# Supplementary Note: Sequential edits to a nanobody against a DUF4286 family protein

The target is a DUF4286 family protein from *Halogeometricum borinquense*, possibly one domain of it, and the binder is a nanobody. No binder described here has been made or tested; structures and binding effects alike are computed.

Target sequence: MKPFDRYVYELTYNVDPEARDEYDAWLAETTAEWLALEQVRGIRSEHTVECAEHDVRLRFEFGSLSNWGAFVTADGTRRRLDQLRRMTDRLEVALWKPAAIPVGAVTVGAESSASE

Starting binder sequence: QVQLQESGGGLVQPGGSLRLSCAASGLIYRIIAMGWFRQAPGKEREFVAMILWRSDDTDYADSVKGRFTISRDNGKNTVYLQMDSLKPEDTAVYYCAAVYRPGGSGLSYRLLASWGQGTQVTVSS

Backbone model:
């Protein structure tokens, strides 16, 4: 498997203040369920510290376009993302792949990963 | 809303070929990918092929690689699935799907696909 043959599906959004506790519970439960799927290689959630338009960035890693396609069209995914939409605003998506001329992103010794 | 019109299904002998088409109309600017899924009797719907709308990146299920080709016609908002070397196990209803980015129209997170009504492909002697 080459480091340049992966797709990152990225969701960015603001969590409604009134829904914070519900969102935190949803995130924990849903990411655990999603990480059990064979098509999902990893999930990462980041919070904005400064200078961004959104509070949260939630990123999914897939080993292939077919894994992403199966994920985004599944009924279970639709249900879980409908739940997210009701707890957030300014929800946006993007699908990323490595650039044709990759600029070195080295994660030696600081790798963030989902453990089994 | 995006409307998907499929055509090209039918009955064919093993080793034969078919070409499926799916024409999209409506909110085409929200489409980020189109693809094909299939469902055989008694089985769950499975991924067949997908093409990204801007980059033209494609991928296929392992079971169809080398036999099926997805393509897109510039300017017609149509995707095609060329199916060669057909086998009886390819028998299924084939569904076109479109995947959207979120927007203010209520398609947000329904993401989700618009699906065609399906076209039957039968591979039998």
């Amino acid at each position: 498997m080459k480091p340049f043959d992966r797709y990152v599906y990225e969701l960015t959004y603001n969590v409604d203040p009134e829904a914070r506790d519900e969102y935190d519970a949803w995130l924990a439960e849903t990411t655990a369920e999603w990480l059990a799927l064979e098509q999902v290689r990893g999930i990462r959630s980041e919070h904005t510290v400064e200078c961004a338009e959104h509070d949260v960035r939630l990123r999914f890693e897939f080993g292939s376009l077919s894994n992403w396609g199966a994920f985004v069209t599944a009924d279970g995914t639709r249900r879980r993302l409908d739940q997210l939409r009701r707890m957030t605003d300014r929800l946006e998506v993007a699908l990323w792949k490595p650039a044709a001329i990759p600029v070195g992103a080295v994660t030696v010794g600081a790798e963030s990963s989902a453990s089994e | 809303q995006v409307q998907l019109q499929e055509s090209g299904g039918g009955l064919v002998q093993p080793g034969g070929s078919l070409r499926l088409s799916c024409a999209a109309s409506g909110l085409i600017y929200r489409i980020i990918a189109m693809g094909w899924f299939r469902q055989a009797p008694g089985k769950e719907r499975e991924f067949v092929a997908m093409i990204l709308w801007r980059s033209d990146d494609t991928d296929y299920a392992d079971s169809v690689k080398g036999r099926f080709t997805i393509s897109r016609d510039n300017g017609k908002n149509t995707v095609y699935l060329q199916m060669d070397s057909l086998k009886p196990e390819d028998t299924a209803v084939y569904y076109c799907a479109a995947v959207y980015r979120p927007g203010g129209s209520g398609l947000s997170y329904r993401l989700l696909a618009s699906w065609g009504q399906g076209t039957q492909v039968t591979v039998s002697s």

Residues are numbered sequentially along each chain shown, not by an antibody scheme.

## The site

The target surface combines a helical stretch around L65, S66, W68, G69, V72 and T73, a second helical stretch carrying R78, L81, D82 and R85, the loop residues R90 and L91, and a strand from E92 to L95. It is greasy in the middle, with charge around the edges.

In the starting model, the binder's I32, A33 and M50 pack on target W68, and L52 on L65, W68 and L95. Binder D57 forms a salt bridge with K97 and a hydrogen bond with Y7, while D59 hydrogen-bonds at L65 and S66. The long CDR3 loop covers the rest: V99 meets W68 and V72, P102 meets V93, and Y109 meets R85 and L91. Each mutant below is compared with the incumbent, the best design so far.

## P102->L

The P102->L mutant is predicted to be a weaker binder than the incumbent, here the starting design. P102, in CDR3, packs on target V93; L102 has no steady target contact. Nearby gains, M50 on L65 and S108 on L91, do not make up for it in the prediction. Losing the V93 contact is a plausible reason. The incumbent stays.

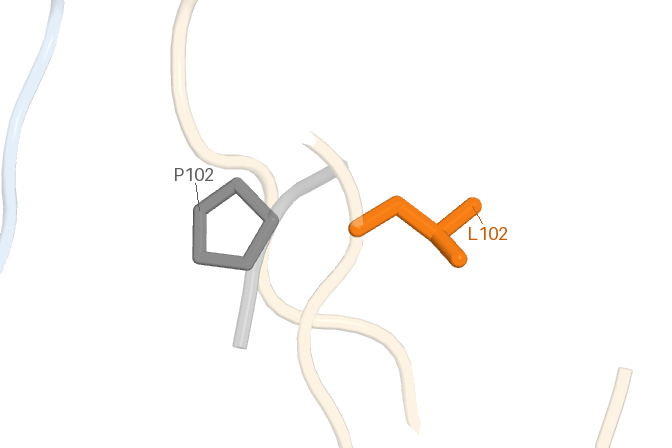
P102->L in close-up, old side chain gray and new one orange, with the old binder laid onto the new pose; no target residue (blue) is close enough to be drawn. Here and below, any dashes link polar atoms that lie close in one sampled model; the text goes by what most predictions agree on, which may be fewer bonds.

## I32->V/G103->P/Y109->T

With I32->V/G103->P/Y109->T, the binder is predicted to bind the target much less tightly. In the incumbent, I32 (CDR1) packs on W68, Y109 (CDR3) packs on R85 and L91, and G103 (CDR3) has no steady contact. The model places none of the three new residues reliably, so contacts cannot explain the loss or assign it to one edit. The incumbent stays.

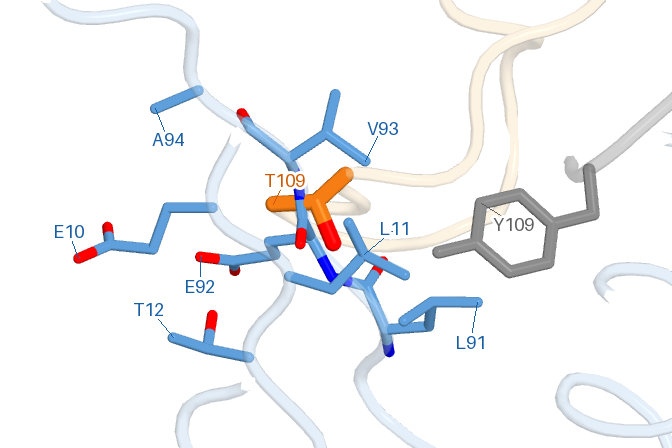
Y109->T from this mutant, laid onto the earlier design's pose, near target residues E10, L11, T12, L91, E92, V93 and A94.

## D59->E

The predicted binding outcome for D59->E, with the incumbent as the point of comparison, is a loss. D59, in CDR2, hydrogen-bonds to the backbone of L65 and S66 and also to the S66 side chain. E59 keeps the backbone bonds and adds packing on S64, but drops the bond to the S66 side chain; nearby, D57 loses its hydrogen bond to Y7 and its packing on K97. The charge is unchanged, so the extra length of glutamate is the likely problem. The incumbent stays.

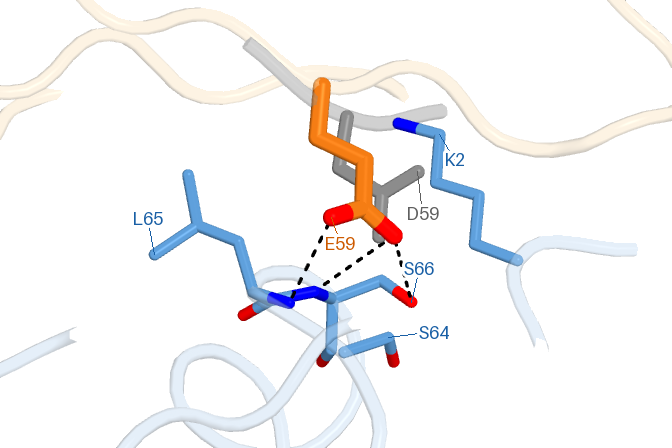
D59->E in close-up, with target residues K2, S64, L65 and S66.

## Y109->T

Scored the Y109->T mutant; the predicted verdict is beneficial. Y109 packs on target R85 and L91, whereas T109 only grazes D82 and R85. Contacts alone do not explain a gain that comes with less packing; perhaps the bulky aromatic ring fits poorly here. Because this edit is tested alone, it also suggests that the earlier triple mutant is hurt by I32->V, G103->P or both. T109 is carried forward.

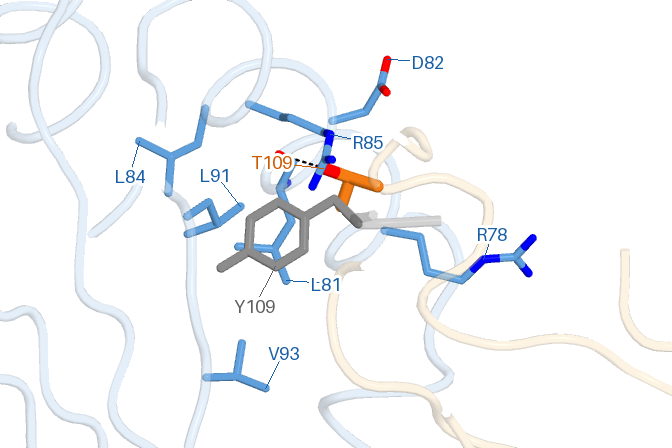
Y109->T in close-up, with target residues R78, L81, D82, L84, R85, L91 and V93.

## R110->L

The R110->L mutant is predicted to be a weaker binder than the incumbent. R110, in CDR3, sits loosely near R78 and D82. L110 packs on L81, R85 and L91, and L111 gains contacts with Y9 and V93, but the modelled pose shifts: P102 comes away from L91 and V93, and L112 from L81. The new greasy contacts may simply cost too many old ones. The incumbent stays.

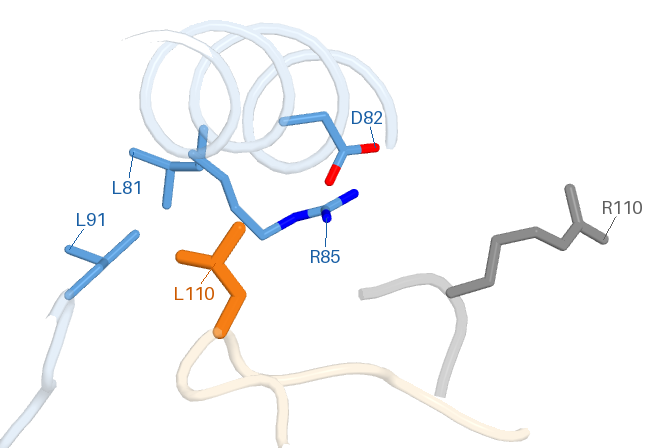
R110->L in close-up, the old binder laid onto the new pose, with target residues L81, D82, R85 and L91.

## L107->E/R110->K

With L107->E/R110->K, the binder is predicted to bind the target more tightly. Both positions are in CDR3. L107 lies lightly against R85, and E107 has no steady contact; K110 keeps a positive charge and a loose approach to D82. The one clear gain is elsewhere, where D59 now also packs on S66. These contacts are too slight to explain the result, and neither edit can be credited separately. Both are carried forward.

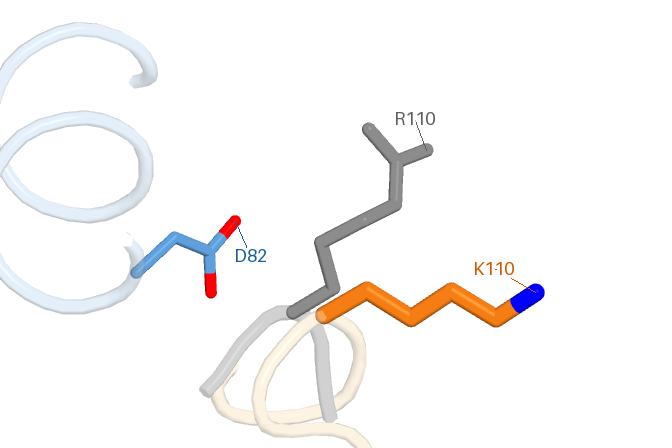
R110->K in close-up, with target residue D82.

## L52->V/G103->T/L112->Y

The predicted binding outcome for L52->V/G103->T/L112->Y, with the incumbent as the point of comparison, is a loss. L52 (CDR2) packs on L65, W68 and L95, but the smaller V52 reaches only L65. T103 makes a backbone hydrogen bond to R85, where G103 has only a loose approach, and Y112 packs on L81 just as L112 does. Reduced greasy contact at position 52 is a possible cause, though the edits are not separated. The incumbent stays.

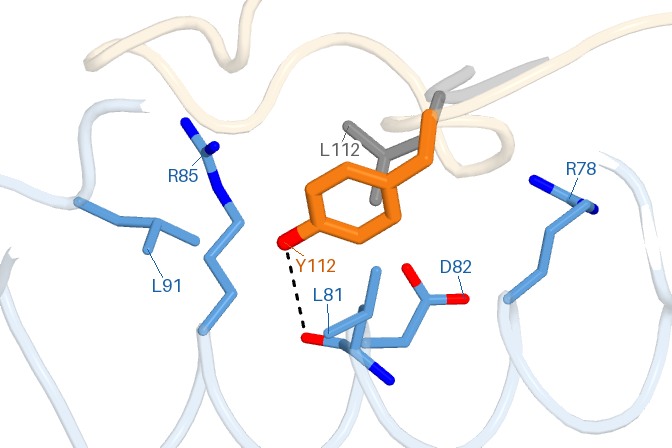
L112->Y in close-up, with target residues R78, L81, D82, R85 and L91.

## W53->R/P102->W/K110->L

Scored the W53->R/P102->W/K110->L mutant; the predicted verdict is beneficial. Position 53 (CDR2) has no steady contact before or after. P102 packs on L91 and V93, while W102 packs on R85; K110 merely nears D82, while L110 packs on L81, D82, R85 and L91. S108 and T109 gain hydrogen bonds to L91, although V99 loses W68. Leucine at 110 loses when tried alone, so its benefit, if any, probably depends on its surroundings. All three edits are carried forward.

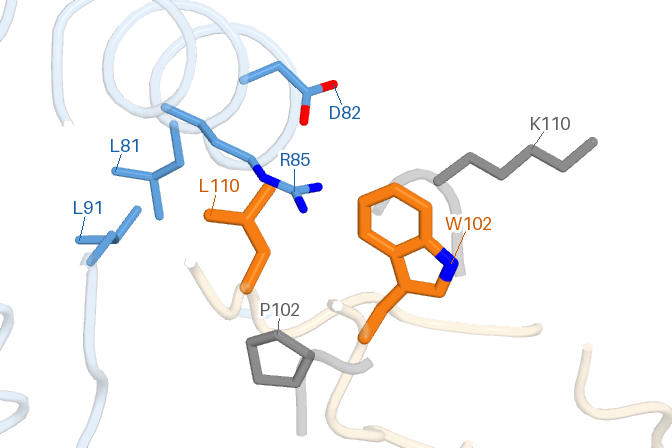
P102->W and K110->L in close-up, the old binder laid onto the new pose, with target residues L81, D82, R85 and L91.

## I32->V/M50->T

The I32->V/M50->T mutant is predicted to be a far weaker binder than the incumbent. I32 packs on W68, and V32 has no steady contact. M50, in CDR2, packs on W68 and G69; T50 shifts to L65. L111 also loses V72. Smaller or more polar side chains probably leave the large W68 surface poorly covered, but the two edits cannot be told apart. The incumbent stays.

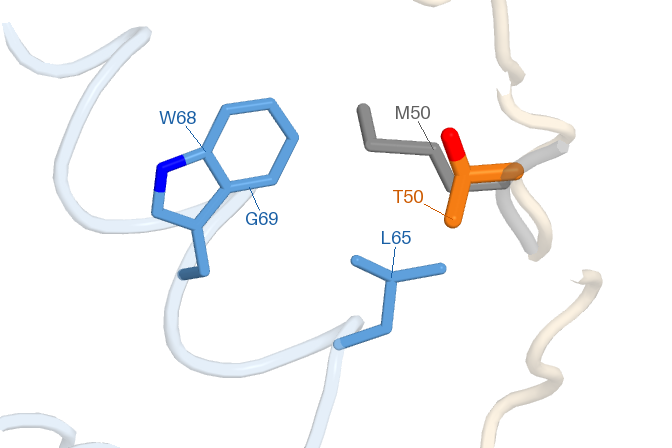
M50->T in close-up, with target residues L65, W68 and G69.

## D59->A/L111->F

With D59->A/L111->F, the binder is predicted to bind the target less tightly. A59 still packs on L65 and S66 but loses every hydrogen bond D59 makes there. F111, in CDR3, keeps the contacts of L111 with Y9, V72 and V93 and adds W68 and A94. The lost hydrogen bonds are the likelier cause, since position 111 gains contact, but the pair is not separated. The incumbent stays.

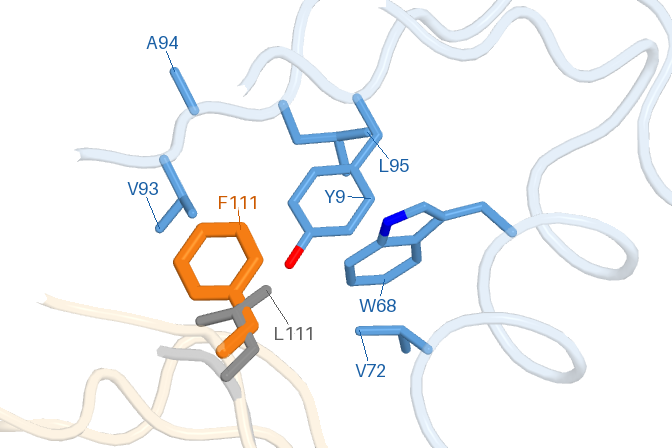
L111->F in close-up, with target residues Y9, W68, V72, V93, A94 and L95.

## S108->R/T109->W

The predicted binding outcome for S108->R/T109->W, with the incumbent as the point of comparison, is a loss. S108, in CDR3, packs on R85 and L91 and hydrogen-bonds to the backbone of R90 and L91; R108 retains only packing on R85. W109 keeps the backbone-to-backbone bond with L91, and E107 gains similar bonds with R90 and L91. Placing arginine against the target's own arginine probably hurts, though W109 may contribute. The incumbent stays.

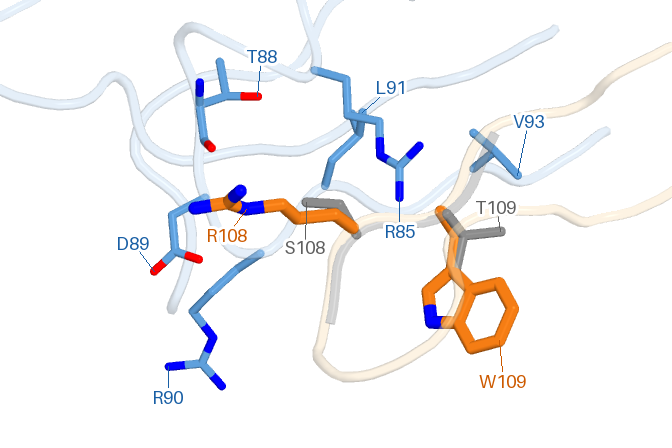
S108->R and T109->W in close-up, with target residues R85, T88, D89, R90, L91 and V93.

## T58->S/W102->F/E107->H

Scored the T58->S/W102->F/E107->H mutant; the predicted verdict is inconsequential. S58 (CDR2) grazes L65 as T58 does, and F102 packs on R85 as W102 does. E107 lies loosely near L91 and E92, and H107 has no steady contact. Each swap leaves the main contacts intact, which fits the result. The incumbent stays.

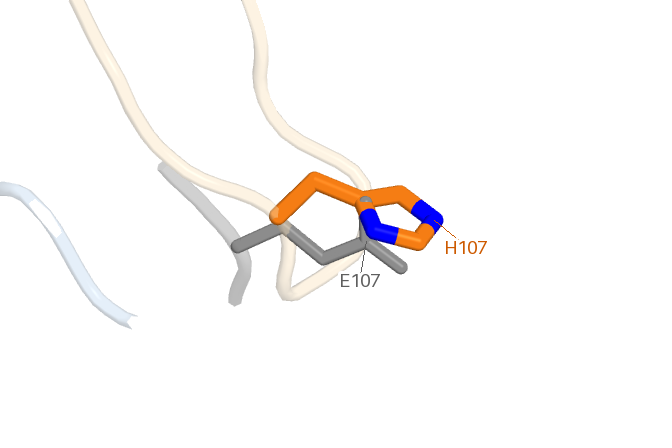
E107->H in close-up; no target residue is close enough to be drawn.

## V99->L

The V99->L mutant is predicted to be a far weaker binder than the incumbent. V99, in CDR3, packs on V72. L99 touches more, namely W68, V72 and T73, yet L111 loses V72 and A113 loses T73. The larger side chain probably crowds its neighbours in a tight space. The incumbent stays.

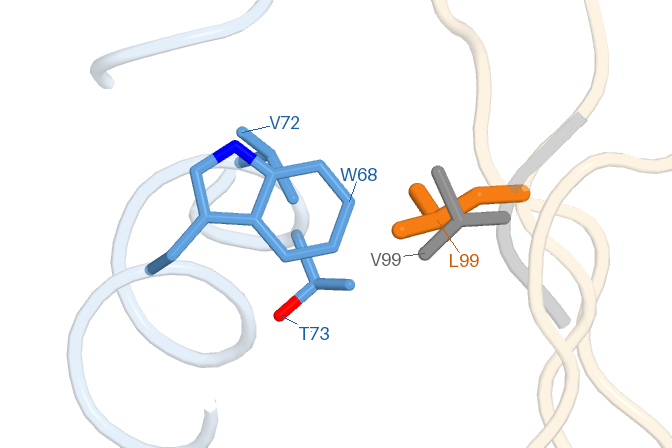
V99->L in close-up, with target residues W68, V72 and T73.

## T58->F/T109->E/L111->Y

With T58->F/T109->E/L111->Y, the binder is predicted to bind the target more tightly. F58 still only grazes L65. E109 keeps the backbone bond with L91 and adds packing on E92 and V93 and a hydrogen bond to the V93 backbone. Y111 gives up V72 but gains W68, A94 and a hydrogen bond to the L95 backbone. V99 also regains W68, while L52 loses L95. The added polar bonds along the strand are a plausible reason, with credit shared among the edits. All three are carried forward.

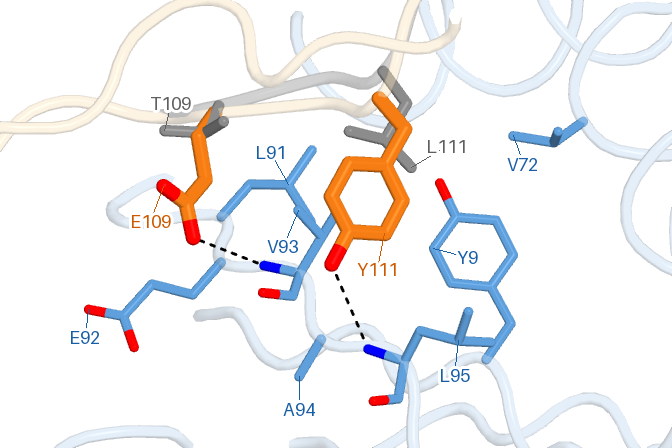
T109->E and L111->Y in close-up, with target residues Y9, V72, L91, E92, V93, A94 and L95.

## D59->G/L110->N

The predicted binding outcome for D59->G/L110->N, with the incumbent as the point of comparison, is a large loss. G59 only grazes L65 and S66 and makes none of D59's hydrogen bonds. L110 packs on L81 and L91; N110 instead makes a backbone hydrogen bond to R85. The pose shifts, and R101 and S108 lose hydrogen bonds to the target backbone. Losing an acid and a greasy side chain together probably explains much of this, in unknown shares. The incumbent stays.

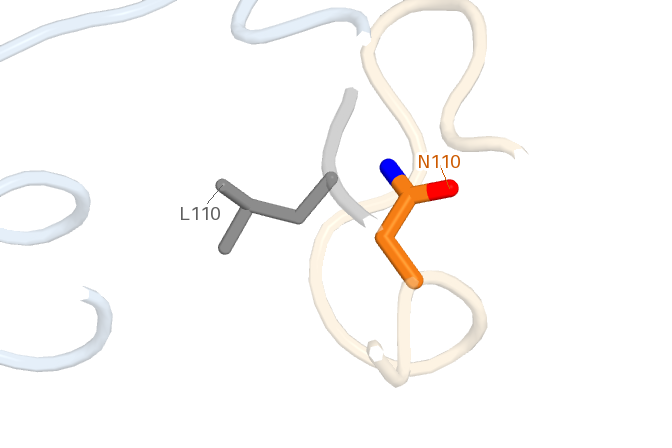
L110->N in close-up, the old binder laid onto the new pose; no target residue is close enough to be drawn.

## The final design

The best design is therefore the T58->F/T109->E/L111->Y mutant with all edits carried forward before it. It is predicted to bind far better than the starting design, and its modelled interface is confident.

Final binder sequence: QVQLQESGGGLVQPGGSLRLSCAASGLIYRIIAMGWFRQAPGKEREFVAMILRRSDDFDYADSVKGRFTISRDNGKNTVYLQMDSLKPEDTAVYYCAAVYRWGGSGESELYLASWGQGTQVTVSS

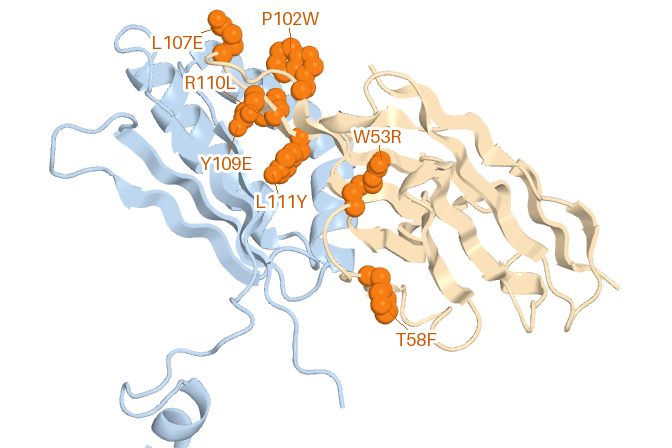
The whole final complex, target pale blue and binder pale orange, with side chains that differ from the start as orange spheres.

## What this target wants from a binder

The predictions favor a greasy core over W68, built from I32, A33, M50 and V99. Position 99 appears to need a small side chain, since leucine alone is costly. Valine at 32 appears only in much weaker mutants, always with other edits, so keeping isoleucine is the cautious choice.

Position 59 favors aspartate, which hydrogen-bonds at L65 and S66. Glutamate loses on its own; alanine and glycine lose in combinations. D57, never edited, pairs its negative charge with K97.

Along L91 to L95, the predictions favor side chains that combine contact with hydrogen bonding: serine at 108, glutamate at 109 and tyrosine at 111, the last two supported only jointly. Tyrosine at 109 is worse than threonine, and arginine at 108, near R85, is best avoided.

Positions 102 and 110 depend on context. An aromatic at 102 packs on R85, and leucine at 110 packs on L81 and L91, but leucine at either position loses when introduced alone. Positions 53, 58 and 107 make little direct contact and seem tolerant, though none is tested alone.

The broader lesson is that more contacts do not guarantee a better prediction: V99->L adds packing and loses, while Y109->T gives packing up and gains.